Researcher: The target is a bacterial START domain-containing protein: MIRHVCLLVLVLFVSTGQTFAGEIGQGWKPAKHGDGIHVYTRPSADSPSDDFLGVTDVDAPAKVILEVFRDTPSFPQWFGFCWDILLISRTSENHEIVYFILATPWPVSDRDMIIDVVIDNRKEQGVTVISMNALKEEIVPEQKKYVRMTKLIGKAILTETGERSTHVTYEVNSDPAGYIPAAISNMLSKDQPYLTLKGLKEMVKNDKYYELAGIDR

The starting minibinder is: MKTRRERYEEFRDRLEDRMEEAAERGTSEEELYDLFMRAMELLREFARSEDDDDFDDAQDLLDDLFDR

This is the structural model for those sequences.
Amino acid sequence: MIRHVCLLVLVLFVSTGQTFAGEIGQGWKPAKHGDGIHVYTRPSADSPSDDFLGVTDVDAPAKVILEVFRDTPSFPQWFGFCWDILLISRTSENHEIVYFILATPWPVSDRDMIIDVVIDNRKEQGVTVISMNALKEEIVPEQKKYVRMTKLIGKAILTETGERSTHVTYEVNSDPAGYIPAAISNMLSKDQPYLTLKGLKEMVKNDKYYELAGIDR
Amino acid sequence: MKTRRERYEEFRDRLEDRMEEAAERGTSEEELYDLFMRAMELLREFARSEDDDDFDDAQDLLDDLFDR
């Protein structure tokens, strides 16, 4: 009986589509860790830049974390290397288009991108999927000071692990669209997810997001 | 009177200028990246703060990073 119960839990866990360190057979290699955050990278099939995956546990309900992601003006406060973000349109609480500016160190030019954001709230599984995909359409005209990125696939997965705890994975596959020295590209691939998840853990401490989620601190 | 947005943009512009100055003086790529990372953290702390006086502190700290 105990063996069959353990097997059922394994199957259910795999069937939820969670991505984390336990799925190492997908070519992920450890790249950075600290503060309860683990970052993995792997060579991209379609880009000179590595894919990255960040994994951490956050001491907050998934609904609170989701409200941080919905607070578009706050991204410079926490999201790794965000210079700025502007809401272009919001068709529902679960679908928006944003204009995002990524800071890079000199002499690399900053990047901009138009991101389609879709939230899939799988309530019965306790899972929320936030998809962030770059668009090719010139909804915002190209700016001379930025390199426009049109190939980015991002996903944050929030998995409820308790009433006030959530497992978070954050994965990005991207093409930086222009030349970036390999050393800088490698550092950005490690530090972007690390800073993003570290910032998220700080943002959920703000009572604002509990109020927005309708949850008592 | 300057808005928070204008102050934030002034910090960004200052950082870009200081990065370029440091590069022109021969600062290594690795050290430039470290300075960039530290400066970005100052910006994030200012962005989190609701107190306009923190902008002046952030500017001073930014200059301190580069004046070493």
């Amino acid at each position: 009986m105990i063996r069959h119960v353990c097997l059922l839990v394994l199957v259910l866990f795999v069937s939820t589509g969670q991505t984390f360190a336990g799925e190492i057979g997908q070519g992920w290699k450890p790249a950075k860790h600290g503060d309860g955050i683990h970052v993995y990278t792997r060579p991209s099939a379609d880009s000179p830049s590595d894919d990255f995956l960040g994994v951490t546990d956050v001491d907050a309900p998934a609904k609170v974390i989701l409200e941080v992601f919905r607070d578009t003006p706050s991204f410079p406060q926490w999201f790794g290397f965000c210079w700025d973000i502007l809401l272009i349109s919001r068709t529902s609480e679960n679908h928006e288009i944003v204009y995002f500016i990524l800071a890079t160190p000199w002499p690399v030019s900053d990047r901009d991108m138009i991101i389609d954001v879709v939230i899939d709230n799988r309530k019965e599984q306790g899972v929320t999927v936030i998809s962030m995909n770059a668009l090719k359409e010139e909804i915002v005209p190209e700016q001379k000071k930025y390199v426009r990125m049109t190939k980015l696939i991002g996903k944050a997965i929030l998995t409820e692990t308790g009433e006030r705890s959530t497992h978070v994975t954050y994965e990005v596959n991207s093409d930086p669209a222009g030349y970036i020295p390999a050393a800088i590209s490698n550092m950005l691939s490690k530090d972007q997810p690390y800073l993003t998840l570290k910032g998220l853990k700080e943002m959920v401490k703000n009572d604002k997001y509990y109020e927005l989620a309708g949850i008592d601190r | 009177m300057k808005t928070r947005r204008e102050r934030y943009e002034e910090f960004r512009d200052r950082l870009e200028d200081r990065m370029e100055e440091a590069a022109e003086r021969g600062t290594s790529e690795e050290e430039l990246y470290d300075l960039f990372m530290r400066a970005m953290e100052l910006l994030r702390e200012f962005a989190r703060s609701e107190d306009d006086d923190d902008f002046d502190d952030a500017q001073d700290l930014l200059d301190d990073l580069f004046d070493r």

Nothing here has been made or measured; structures and binding outcomes alike are computed.

Should E20I in the binder be considered a gain-of-binding substitution?

Modeller: No, it is predicted to be neutral. Glutamate and isoleucine both rest against target Trp106, so the starting design remains the incumbent.

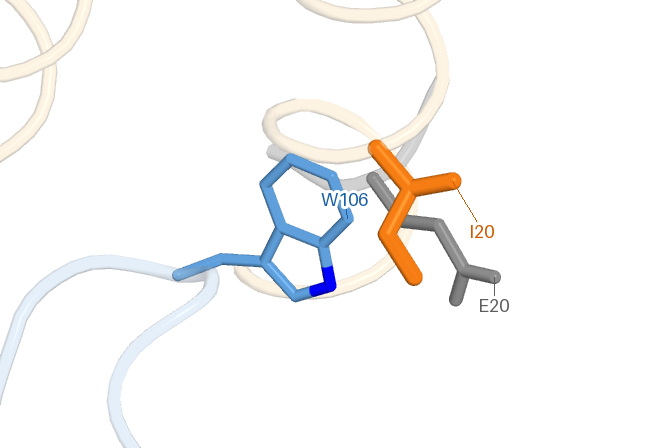
E20I beside target Trp106, with the old side chain gray, the new one orange and target residues blue. Dashes in these pictures mark polar contacts in a single prediction; the text goes by what most predictions agree on, which may be fewer bonds.

Researcher: Will R12K let the binder engage the target more strongly?

Modeller: No, about as strongly in the predictions. Lysine preserves both the positive charge and the contact with target Trp83.

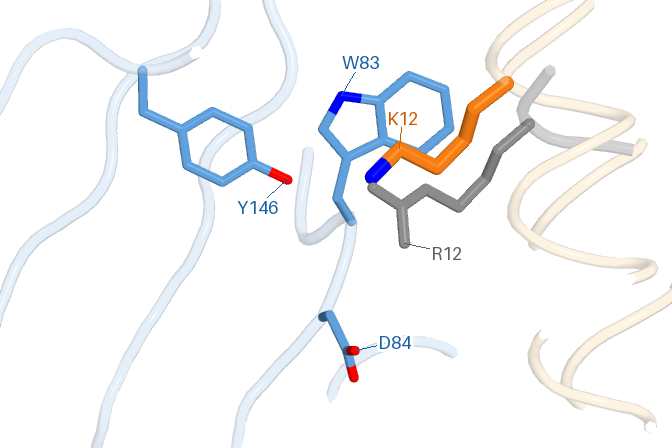
R12K with target Trp83, Asp84 and Tyr146.

Researcher: Would you keep Y8F or drop it?

Modeller: Either way; predicted binding doesn't shift, and Tyr8 stays. Tyrosine touches target Pro76 and Trp83 and hydrogen-bonds to the latter's backbone. Phenylalanine makes no lasting contact, suggesting these interactions are dispensable.

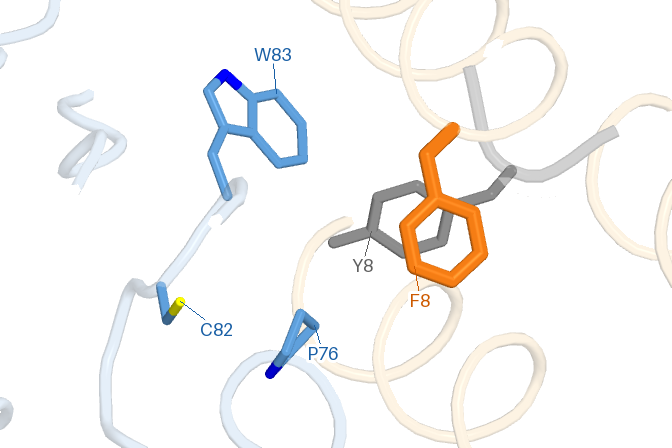
Y8F with target Pro76, Cys82 and Trp83.

Researcher: Should the R12F design bind worse than the incumbent?

Modeller: No, it is expected to bind about the same. The ring keeps target Trp83 and reaches Ala103, without evident benefit.

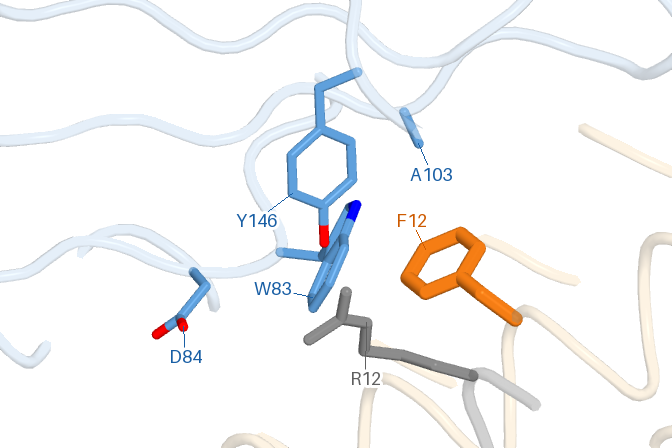
R12F with target Trp83 and Ala103.

Researcher: Is binding worse or better with R44D?

Modeller: Far worse, as modelled. Arg44, on binder helix 2, lies against target Gln77 and Trp78 and hydrogen-bonds to the Trp78 backbone. Aspartate lacks that reach and donor group, a possible cause, but this design cannot be placed reliably on the target.

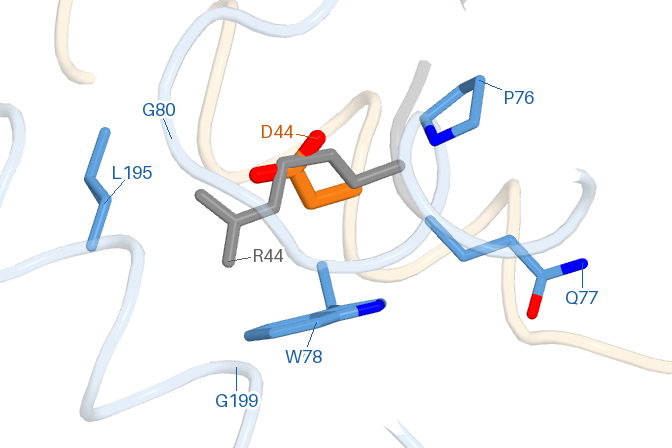
R44D with target Gln77, Trp78 and Leu195.

Researcher: Does M40F count as a gain-of-binding substitution?

Modeller: No, computed binding is unchanged. Phenylalanine retains methionine's contacts with target Phe81, Trp83 and Ala103 and adds Cys82, so this nonpolar patch seems to accept either.

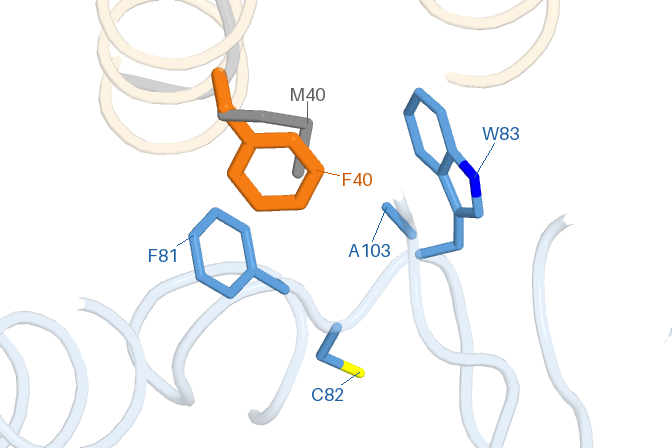
M40F with target Phe81, Cys82, Trp83 and Ala103.

Researcher: Will F36Y make the binder engage more strongly?

Modeller: No, much less strongly, by prediction. Binder Phe36 sits against target Phe81, Ala103, Thr104 and Pro105. Tyrosine hydrogen-bonds to the Ala103 backbone, but binder Met40 loses target Phe81 and Ala103. Accommodating the hydroxyl may disrupt the neighboring packing.

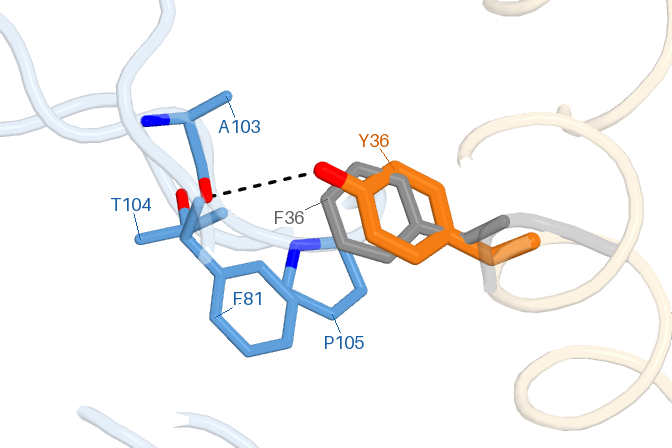
F36Y with target Phe81, Ala103, Thr104 and Pro105.

Researcher: Would you keep or drop M40K?

Modeller: Drop it; predicted binding suffers badly. No trustworthy bound arrangement emerges, plausibly because a charge replaces methionine among the target's nonpolar Phe81, Trp83 and Ala103.

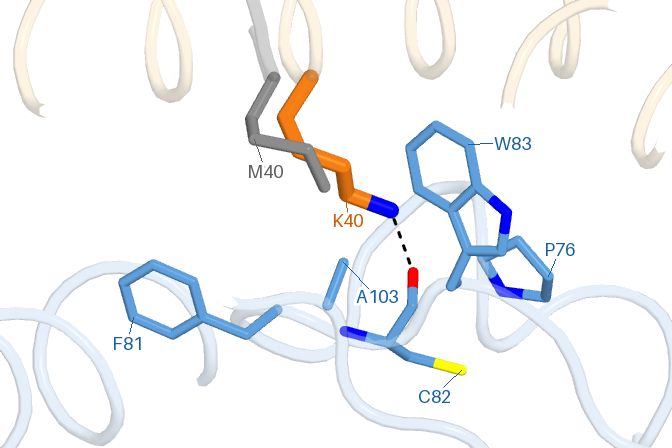
M40K with target Phe81, Trp83 and Ala103.

Researcher: Should E16L bind worse than the incumbent?

Modeller: No, the prediction is about the same. Leucine removes a negative charge from binder helix 1 near target Asp110 but only grazes Trp106. Relieving that repulsion seems insufficient.

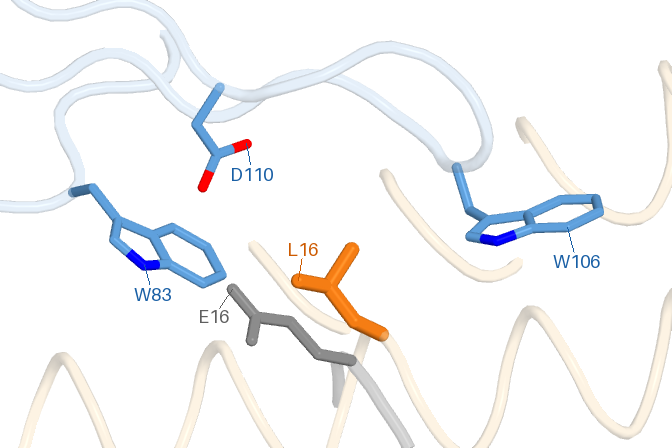
E16L with target Trp83, Trp106 and Asp110.

Researcher: Is binding worse or better with E16W?

Modeller: Better in the predictions, making this the new incumbent. Tryptophan also removes the charge, and it spreads across the target loop at Trp106, Pro107 and Val108. Since leucine is neutral in effect, this broad packing probably supplies the gain.

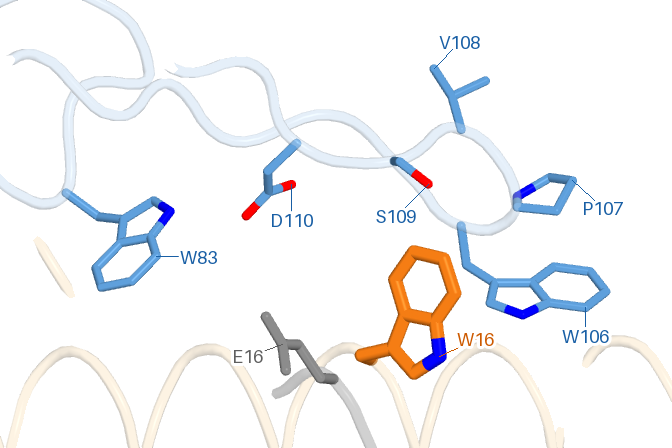
E16W with target Trp106, Pro107, Val108 and Asp110.

Researcher: On that background, is R5I a gain-of-binding substitution?

Modeller: No, it is predicted to lose binding. Binder Arg5 forms a salt bridge with target Asp84 and leans on Leu86. The shorter, uncharged isoleucine merely brushes Asp84, which likely explains the loss.

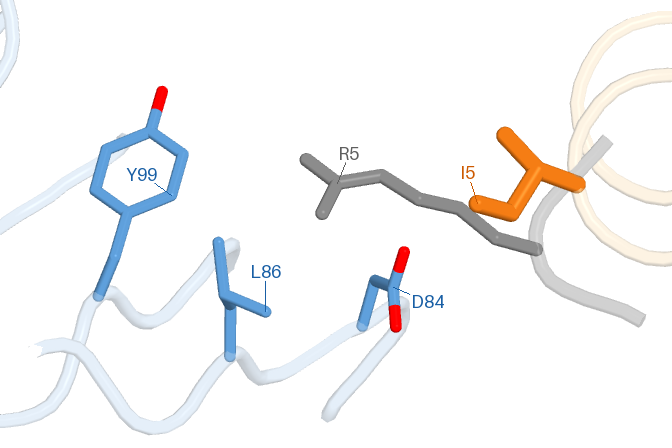
R5I with target Asp84 and Leu86.

Researcher: Will R12W let the binder engage more strongly?

Modeller: No, far less strongly, as computed. In this incumbent, Arg12 hydrogen-bonds to the target's Thr104 backbone and pairs with Asp110. Tryptophan keeps only the packing against target Trp83 and Ala103, while binder Trp16 loses target Val108 and binder Met40 loses Ala103. Phenylalanine is tolerated in the starting design, so greater bulk near Trp16 may be the problem.

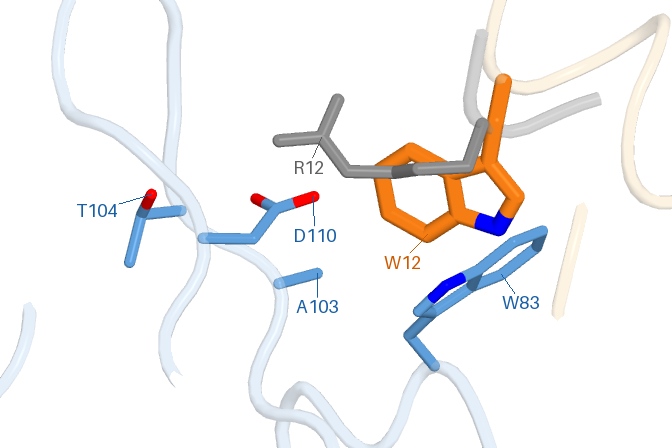
R12W with target Trp83, Ala103, Thr104 and Asp110.

Researcher: Would you keep E29R or drop it?

Modeller: Drop it; modelled binding suffers. Binder Glu29 skims target Pro181, Ala183 and Ile184, whereas arginine settles against Ile184. These contacts don't explain the decline.

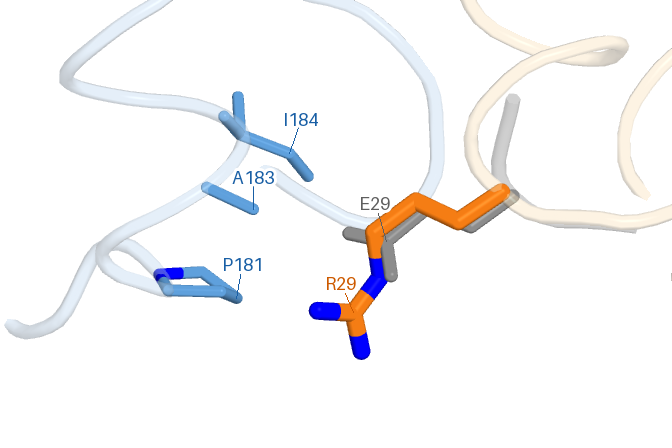
E29R with target Pro181, Ala183 and Ile184.

Researcher: Should the M19F design bind worse than the incumbent?

Modeller: Yes, it is expected to bind far worse. Both side chains meet target Pro105 and Trp106, but with phenylalanine, binder Arg12 trades target Thr104 and Asp110 for Asp84. Binder Glu9 also loses its salt bridge to target Lys145 and sits near the like-charged Asp84. The rigid ring may shift helix 1 where flexible methionine fits.

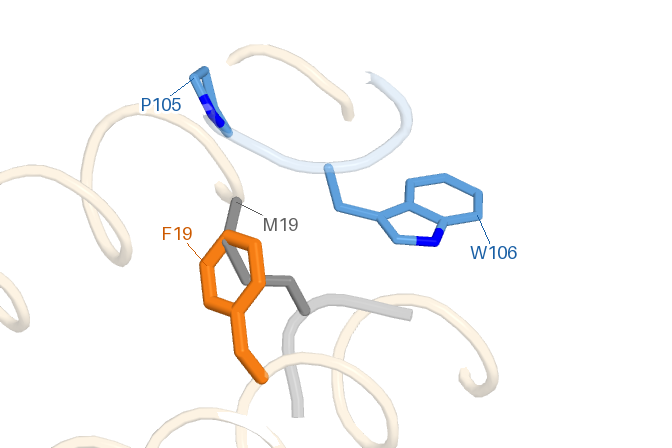
M19F with target Pro105 and Trp106.

Researcher: Is binding worse or better with L43F?

Modeller: Better, by prediction, so it joins E16W in the incumbent. Binder Leu43 touches target Trp83; phenylalanine also reaches Pro76, and binder Phe11 now meets Trp83. Fuller packing around that tryptophan may be the benefit. Meanwhile, binder Arg12 exchanges its bonds to target Thr104 and Asp110 for one to Tyr146, so those bonds appear replaceable.

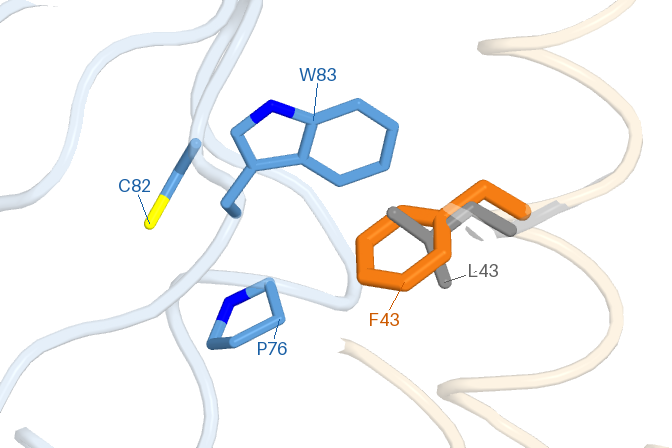
L43F with target Pro76, Cys82 and Trp83.

Researcher: In this incumbent, should M40K be considered a gain-of-binding substitution?

Modeller: No, the predicted loss is again large. Lysine lies against target Phe81 and Trp83 and hydrogen-bonds to the Cys82 backbone, but gives up Ala103. That bond probably cannot repay the cost of burying a charge.

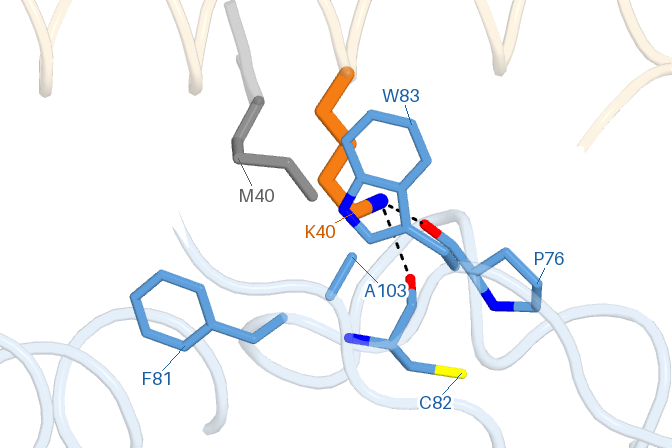
M40K with target Phe81, Cys82, Trp83 and Ala103.

Researcher: Will R48P make the binder engage more strongly?

Modeller: No, about as strongly in the model, so Arg48 stays. Proline still touches target Gln77 but loses arginine's hydrogen bond to its backbone, apparently at little net cost.

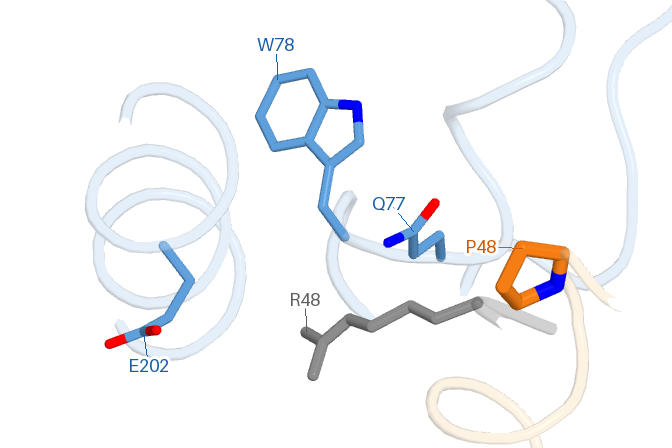
R48P with target Gln77, Trp78 and Glu202.

Researcher: Would you keep or drop R12D?

Modeller: Drop it; predicted binding falls sharply. Aspartate keeps target Trp83 and gains a salt bridge with Lys145, but loses Tyr146 and brings negative charge near Asp110. That repulsion may contribute, as may the lost contacts of binder Leu32 and Tyr33 with target Trp106 and Pro105, respectively.

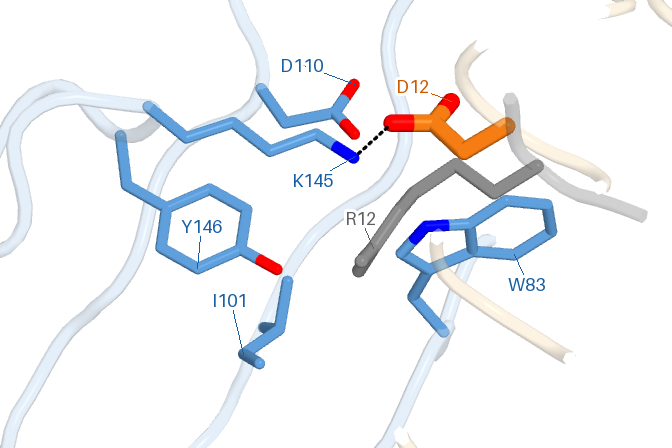
R12D with target Trp83, Asp110, Lys145 and Tyr146.

Researcher: Which design is best overall?

Modeller: E16W/L43F, which is predicted to bind far better than the start: MKTRRERYEEFRDRLWDRMEEAAERGTSEEELYDLFMRAMELFREFARSEDDDDFDDAQDLLDDLFDR

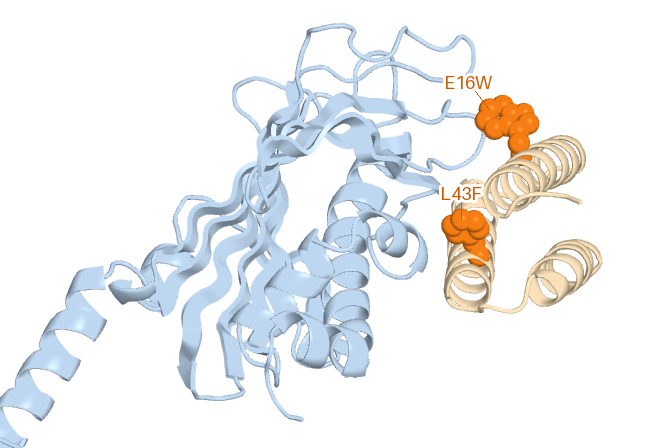
The final complex, with the target pale blue, the binder pale orange and the E16W/L43F side chains as orange spheres.

Researcher: What does this target want from a binder?

Modeller: The predictions favor nonpolar coverage of two target regions. The loop from Pro105 to Val108 suits a broad aromatic at binder position 16 and flexible methionine at 19. The target surface formed by Pro76, Phe81, Trp83 and Ala103 suits phenylalanine at binder positions 36 and 43, with methionine or phenylalanine at 40.

Around that core, they favor binder Arg5 for target Asp84 and binder Arg44 for target Gln77 and Trp78. Binder Tyr33 hydrogen-bonds to target Met187 and Asp191, though no substitution probes its importance. Arginine serves at position 12, where lysine and phenylalanine are also tolerated in the starting design.

They disfavor lysine at 40, a hydroxyl on the ring at 36, aspartate at 12 or 44, isoleucine at 5 and arginine at 29. Larger rings are favored where they reach additional nonpolar surface, as at 16 and 43, though even that is no guarantee. Tryptophan at 12 and phenylalanine at 19 add bulk without new partners, and both are predicted to cost a great deal.